# Mutating a nanobody against a DUF7736 protein

The target is a DUF7736 domain-containing protein from Alphaproteobacteria.

Target sequence: MDRLTTEQAAIIGAFTGIACGPFSDIHKLAEQRLGRPIWTHEFAIEGVIVQLREAVREDFLAICATPAPEGDGA

Starting nanobody, numbered sequentially along the chain: EVQLVESGGGLVQPGGSLRLSCAASGYILSTGATGWYRQAPGKGREFVAAIEPDGDTEYADSVKGRFTISRDNSKNTVYLQMNSLRAEDTAVYYCAALDYKRFGSTYWGQGTQVTVSS

A model of the two together, with the target as the first chain:
């Protein structure tokens, strides 16, 4: 069974607010995408969650399962 | 169910000290960040201090050198030692716990009133 890559797990966590990998990966991603140092406490009331969700929305939407080998070849 | 219960608030003179406690149940505080926030009447809630699982701390500039956050993992409790209190420290103080697994939903206590009368 294929596991998520570290980057995919961080993107999913950042968008959903539910970590499927270490929070430190999500924190690092947040600093990269928002372009500034971010203290963990900012996730509580600052708008960081909203900003982060928007910053990773397209990456999250692009995460797909590997297509089944069905298809137009039949 | 997660509960955070603050205590230790009260009335104190300027220059005095108070120690706030935040006891948690249903959640182990050392697995995420825990902090103190305060809200004065008519204002938004502002950050005061936070402690991370590894013990790193952060303080708002307005309280640096006067307030100290700490954690007792055996009691699952976070403290805020407030020294050299000033009238502008008057507020309801809230404990907040950021669960790194569910960081989209922060846990909050009910608040404890701190009043510094001059």
């Amino acid at each position: 069974m294929d596991r998520l890559t570290t980057e995919q797990a961080a993107i999913i966590g950042a968008f959903t607010g539910i970590a499927c990998g270490p929070f430190s990966d999500i924190h690092k991603l947040a600093e990269q995408r928002l372009g500034r140092p971010i203290w963990t406490h900012e996730f509580a009331i600052e708008g960081v969650i909203v900003q982060l969700r928007e910053a990773v929305r397209e990456d999250f939407l692009a995460i797909c399962a590997t297509p089944a080998p069905e298809g137009d070849g039949a | 169910e997660v509960q955070l219960v603050e205590s230790g608030g009260g009335l104190v003179q300027p220059g005095g000290s108070l120690r706030l406690s935040c006891a948690a149940s249903g959640y182990i505080l050392s697995t995420g960040a825990t902090g103190w926030y305060r809200q004065a009447p008519g204002k938004g809630r502002e950050f005061v201090a936070a402690i991370e699982p590894d013990g790193d701390t952060e303080y708002a500039d307005s309280v640096k050198g006067r307030f100290t956050i700490s954690r007792d993992n055996s009691k699952n409790t976070v403290y805020l030692q407030m020294n050299s209190l000033r009238a502008e420290d008057t507020a309801v103080y809230y404990c907040a716990a950021l669960d790194y697994k569910r960081f989209g939903s922060t846990y909050w206590g009910q608040g404890t009133q701190v009043t510094v009368s001059s």

All structures and binding outcomes here are computed predictions, not measurements.

1. Three mutations go into the binder's CDR3 loop: L to I at position 98, Y to F at 100 and G to Y at 104. L98 rests on the target's T40 and F43, Y100 on its F23 and T40, and G104 makes a backbone hydrogen bond with its G17. The change is predicted to be about neutral, so the starting design stays. I98 meets target H41, F43 and A44, and F100 keeps the tyrosine's partners. Y104 trades the glycine's bond for hydrogen bonds to the target backbone at A14 and F15, and lies against T16, G17, I49 and R53. These added contacts bring no clear net gain.

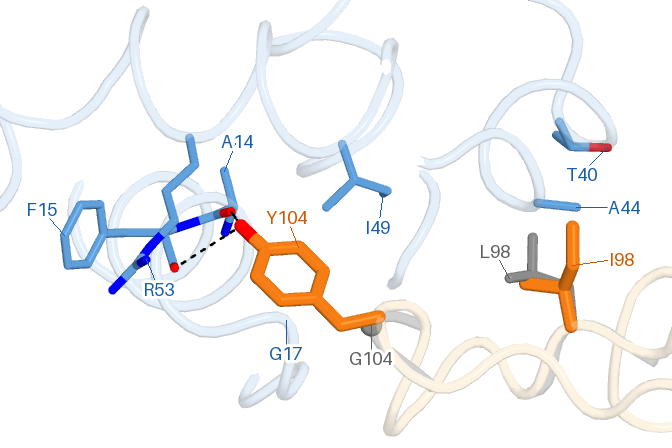
G to Y at 104 and L to I at 98 near target A14, F15, G17 and A44, with old side chains gray, new ones orange and target residues blue. The close-ups each come from a single predicted structure, whose polar contacts are dashed; the discussion ignores those that don't recur across predictions.

2. L to W at position 98 enlarges the side chain touching target T40 and F43. Relative to the best design so far, this makes a poorer predicted binder. No reliable bound arrangement emerges, perhaps because tryptophan's double ring is too large for the space leucine fills.

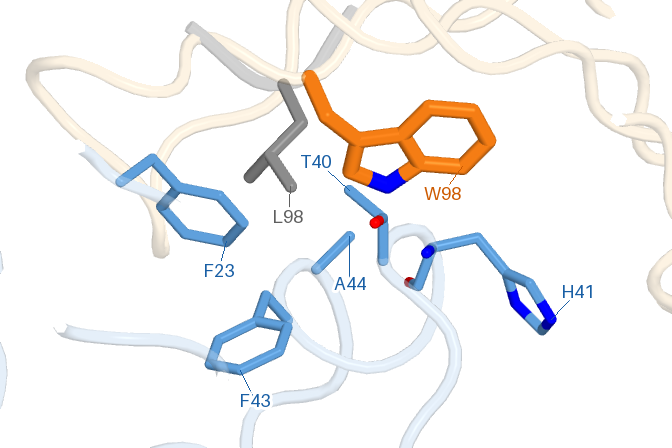
L to W at 98, with target T40, H41, F43 and A44.

3. This design combines E to D at position 52, L to M at 98 and F to T at 103. E52 hydrogen bonds to target T40, L98 touches T40 and F43, and F103 nestles among G13, G17, F23, I26, F43 and I49. Predicted binding deteriorates, and the binder's placement becomes uncertain. Threonine probably cannot fill the ring's hydrophobic pocket, though the other mutations may contribute.

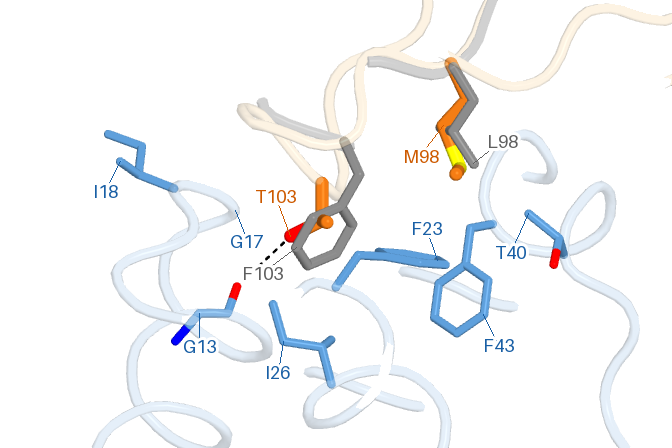
F to T at 103 and L to M at 98, with target F23, I26, T40 and F43.

4. Next come L to Q at position 98, R to I at 102 and G to K at 104. On the target, L98 contacts T40 and F43, R102 grazes G17 and I18, and G104 bonds to G17. The variant is modelled as a worse binder than the best design so far, with no dependable pose. A polar glutamine against target F43 or a lysine near target R53 could be responsible.

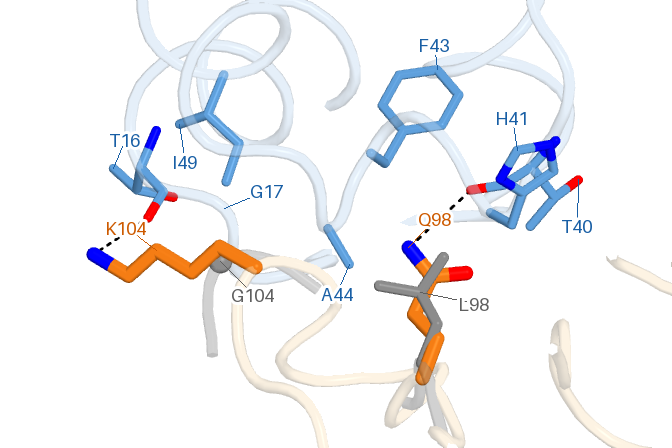
G to K at 104 and L to Q at 98, with target G17, T40, F43 and I49.

5. A to Y at position 50, in CDR2, is paired with G to T at 104. A50 touches target H41, while G104 bonds to target G17. The prediction is a wash, and neither mutation is kept. Y50 reaches target T40 and H41, and T104 touches I49 but gives up the backbone bond. Binder Y37 and E58 also lose contacts, so gains and losses may cancel.

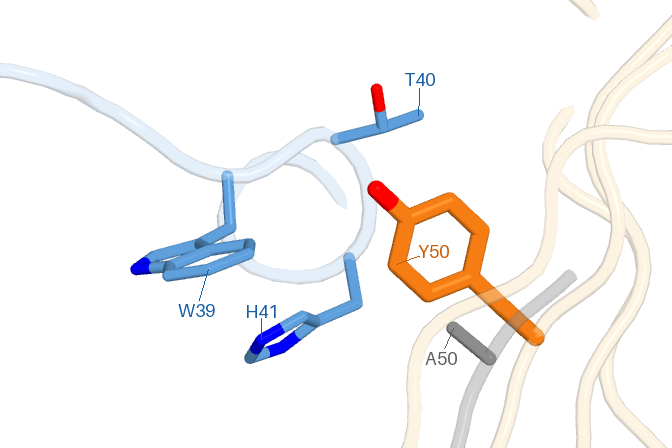
A to Y at 50, with target W39, T40 and H41.

6. A to Q at position 33 lengthens a CDR1 residue that only brushes target T40. This binder is predicted to be stronger than the best design so far, and Q33 carries forward. The glutamine lies against target T40 and H41. Its reach toward this polar pair apparently outweighs the loss of binder E52's hydrogen bond and of the contacts that binder A50 and E58 make with H41.

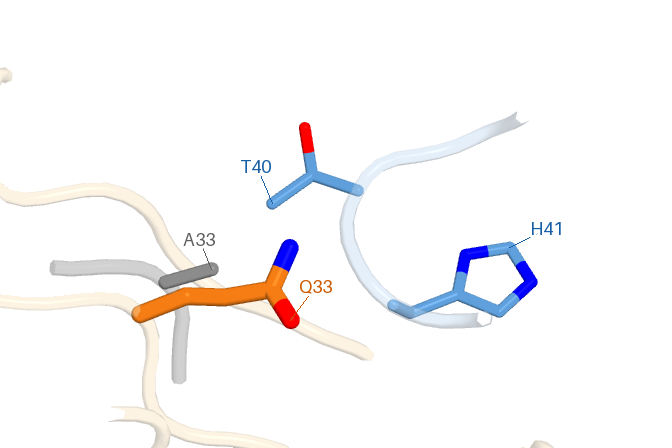
A to Q at 33, with target T40 and H41.

7. T to I at position 106 alters a CDR3 residue resting on target A44. The expected result is a worse binder. I106 still touches A44, while binder L98 loses target T40. The extra bulk may nudge the loop, but the contacts offer no firm explanation.

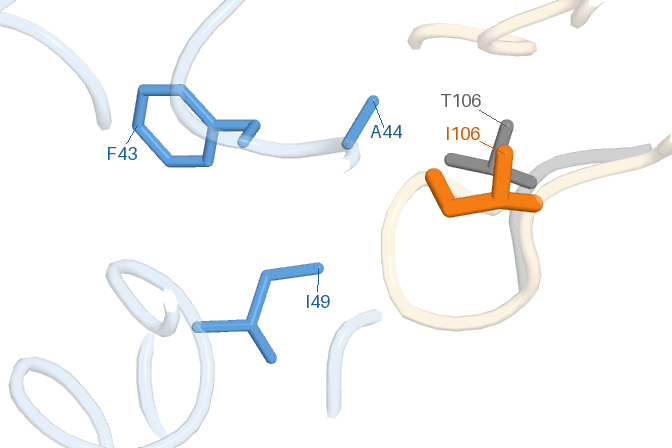
T to I at 106, with target F43, A44 and I49.

8. The mutations are L to Y at position 98, R to Q at 102 and T to W at 106. L98 and T106 sit along the target's T40 to A44 stretch, and R102 skims its G17. Compared with the best design so far, they make a far poorer predicted binder, with no settled pose. Two large rings probably crowd that stretch, in line with the earlier single enlargements at both positions.

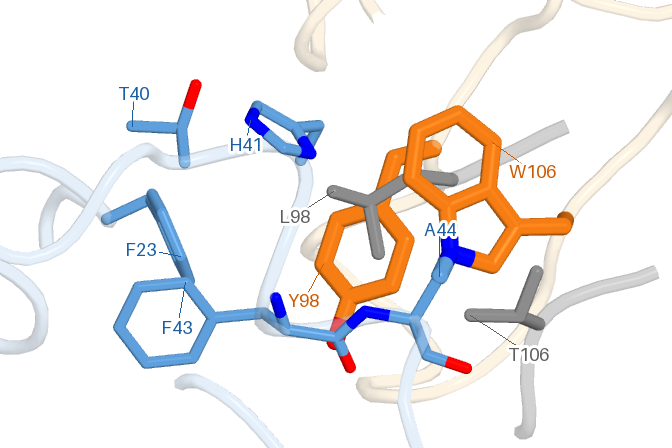
L to Y at 98 and T to W at 106, with target T40, F43 and A44.

9. F to M at position 103 and G to R at 104 replace both residues that bond to the backbone of target G17, including the ring in the hydrophobic pocket. Computed binding deteriorates sharply, leaving no trustworthy contacts. Flexible methionine may fill the pocket poorly, and arginine may be repelled by target R53.

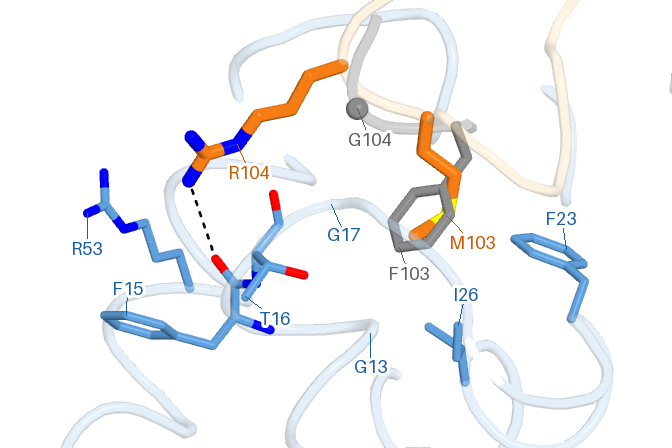
F to M at 103 and G to R at 104, with target G17, F23, I26 and R53.

10. This design has T to I at position 57, Y to L at 100 and K to M at 101. T57, in CDR2, has no steady target contact, Y100 touches target F23 and T40, and K101 bonds to the backbone of target A19. It is predicted to bind better than the best design so far, and all three mutations join Q33. I57 still lacks a steady partner, and L100 keeps the tyrosine's. M101 retains the backbone bond and adds packing against A19 and F23. Methionine plausibly suits that nonpolar patch better than charged lysine, though its effect is not isolated.

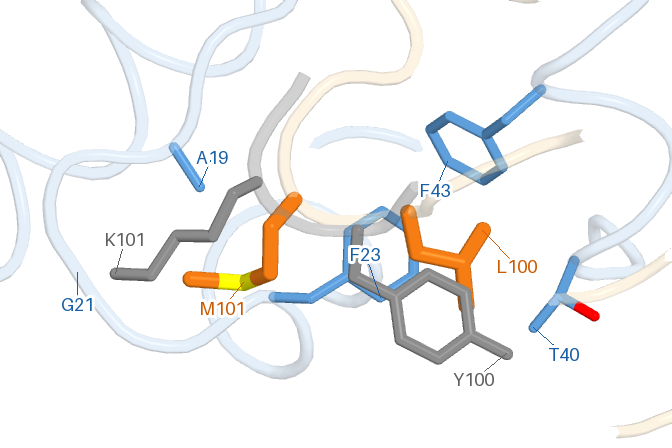
K to M at 101 and Y to L at 100, with target A19, F23 and T40.

11. Q to G at position 33 comes with L to T at 100 and R to Q at 102. Q33 now hydrogen bonds to target T40 and touches H41, L100 contacts F23 and T40, and R102 grazes G17. The prediction is a large impairment, without a reliable pose. Shortening both 33 and 100 probably strips away support around T40.

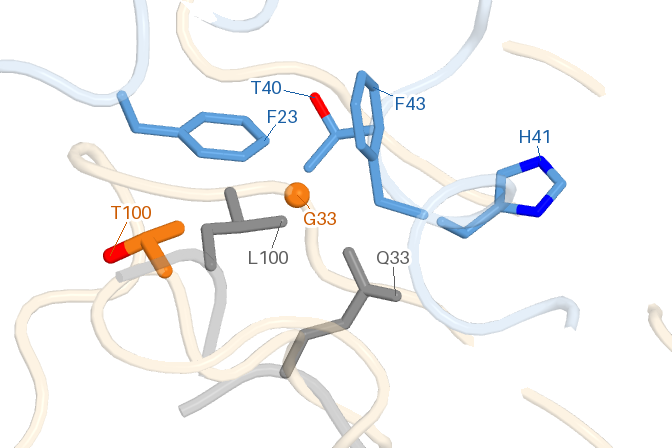
L to T at 100 and Q to G at 33, with target F23, T40 and H41.

12. L to N at position 98 accompanies M to K at 101. L98 now lies on target F43 and A44, and M101 on A19 and F23. This binder is expected to be far weaker than the best design so far, and its placement is unclear. Earlier designs dock with K101, which casts suspicion on the short, polar asparagine facing a hydrophobic surface.

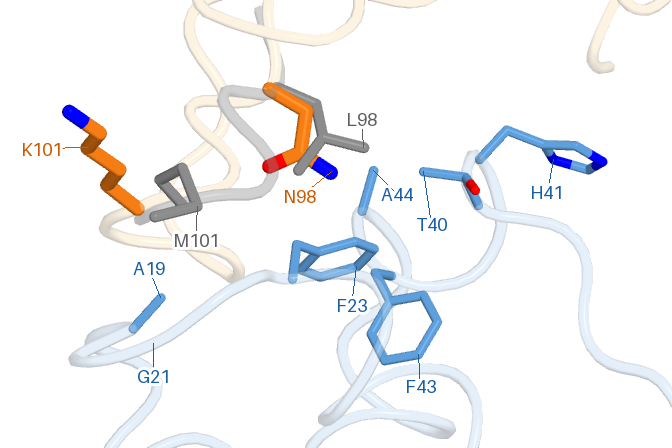
M to K at 101 and L to N at 98, with target A19, F23, F43 and A44.

13. Here the mutations are Q to E at position 33, E to N at 58 and L to F at 100. Q33 engages target T40 and H41, E58 in CDR2 touches W39, and L100 meets F23 and T40. The modelled result is a much worse binder. The new residues keep those partners, and E33 bonds to the H41 backbone, while binder M101 loses target F23 and binder L98 shifts from A44 to T40. Moving a negative charge to 33 may be costly, but these modest shifts do not explain so large a drop.

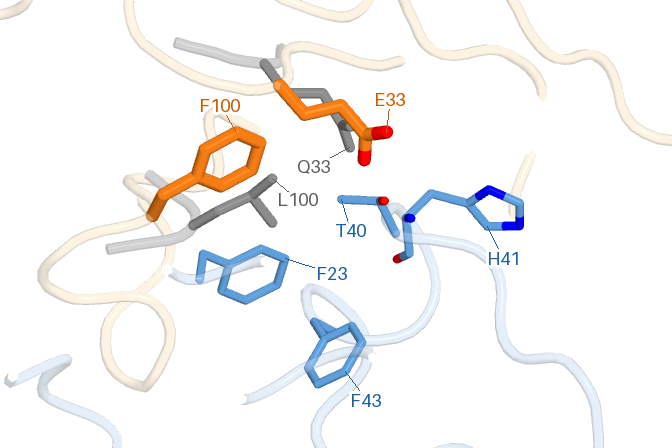
L to F at 100 and Q to E at 33, with target F23, T40 and H41.

14. L to N at position 100, M to K at 101 and F to I at 103 change three side chains that all touch target F23. Against the best design so far, they make a far poorer predicted binder with no convincing pose. The likely cause is the loss of much of the hydrophobic cover around F23.

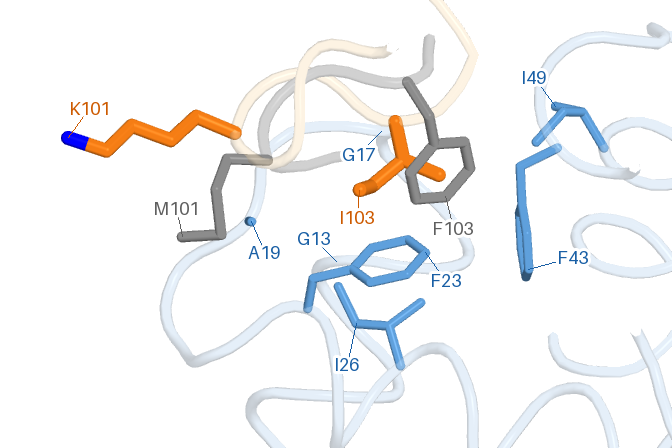
F to I at 103 and M to K at 101, with target A19, F23, I26 and F43.

15. R to H at position 102 is combined with T to I at 106. R102 has only glancing contact with target G17, as T106 now does with F43 and A44. Predicted binding falls steeply, and the pose is unresolved. I106 is already unfavorable alone, and these residues may matter more for loop shape than for direct contact.

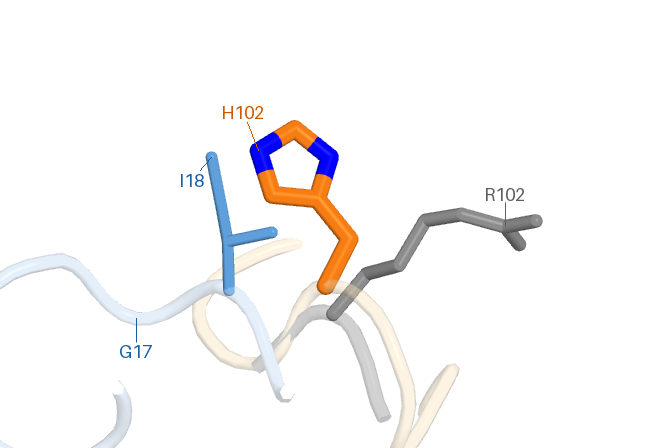
R to H at 102, with target G17 and I18.

16. L to Q at position 100 and R to S at 102 replace a leucine on target F23 and T40 and an arginine skimming G17. The variant is computed to bind far worse than the best design so far. Q100 keeps only F23, S102 brushes G17 and I18, and binder M101 loses F23. A polar amide may disrupt this nonpolar cluster, although losing arginine could also matter.

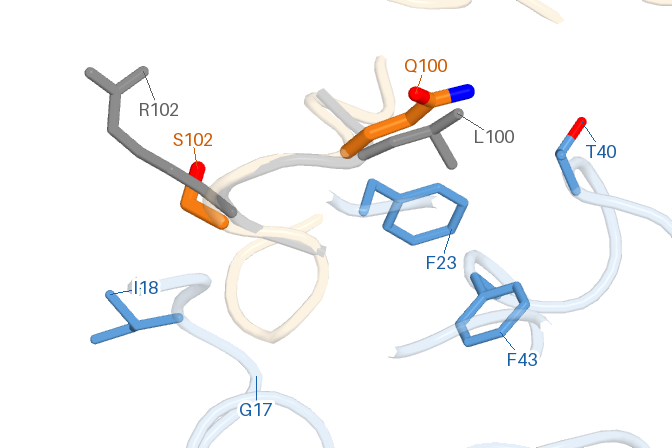
L to Q at 100 and R to S at 102, with target G17, I18, F23 and T40.

17. T to R at position 31, in CDR1, is paired with E to K at 52. T31 has no steady target contact, and E52 now only grazes target T40. The prediction is an improvement, and both are kept. R31 and K52 make no more contact than their predecessors, though binder F103 gains target A14. Added positive charge may complement the acidic target, but direct contacts do not account for the gain.

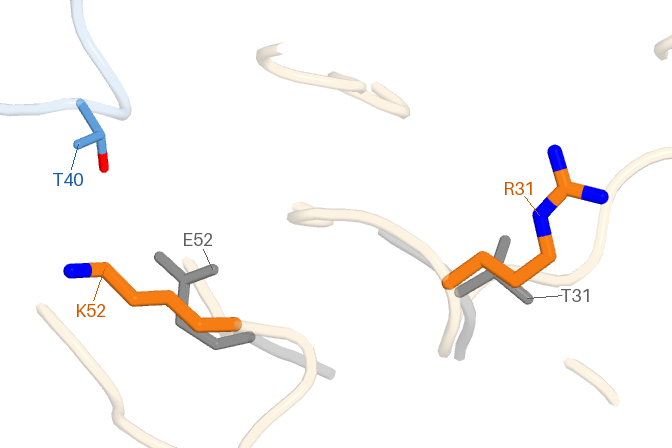
E to K at 52 and T to R at 31, with target T40.

The best design overall is design 17, carrying R31, Q33, K52, I57, L100 and M101. It is predicted to bind far better than the start, with moderate confidence in its modelled interface.

Final sequence: EVQLVESGGGLVQPGGSLRLSCAASGYILSRGQTGWYRQAPGKGREFVAAIKPDGDIEYADSVKGRFTISRDNSKNTVYLQMNSLRAEDTAVYYCAALDLMRFGSTYWGQGTQVTVSS

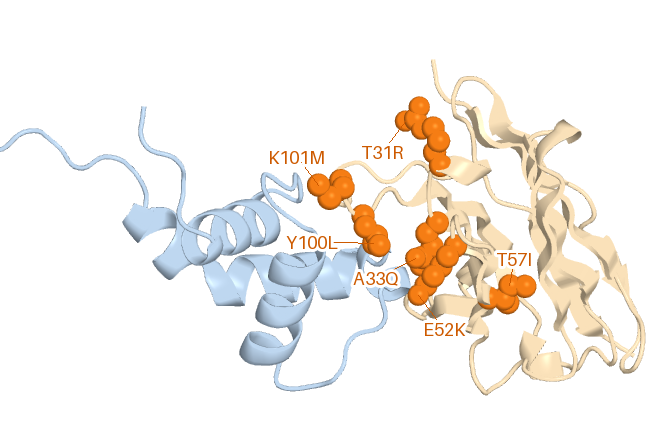
The final complex, with the target pale blue, the binder pale orange and side chains that differ from the start as orange spheres.

The predictions favor a hydrophobic CDR3 held by backbone hydrogen bonds to target G17 and A19. Binder F103 fills the pocket lined by target F23, I26, F43 and I49. A medium aliphatic side chain at 98 covers target F43 and A44, while leucine at 100 and methionine at 101 flank F23. Outside the loop, a neutral glutamine at 33 reaches target T40, and binder Y37, F47, E58 and W108 hold the stretch from W39 to A44. Positive charges at 31 and 52 are favored as a pair.

The predictions disfavor tryptophan at 98 and isoleucine at 106, each tested alone. Combined mutations also argue, less directly, against polar residues at 98, small or medium polar residues at 100, positive charge at 104, and replacing R102 or F103.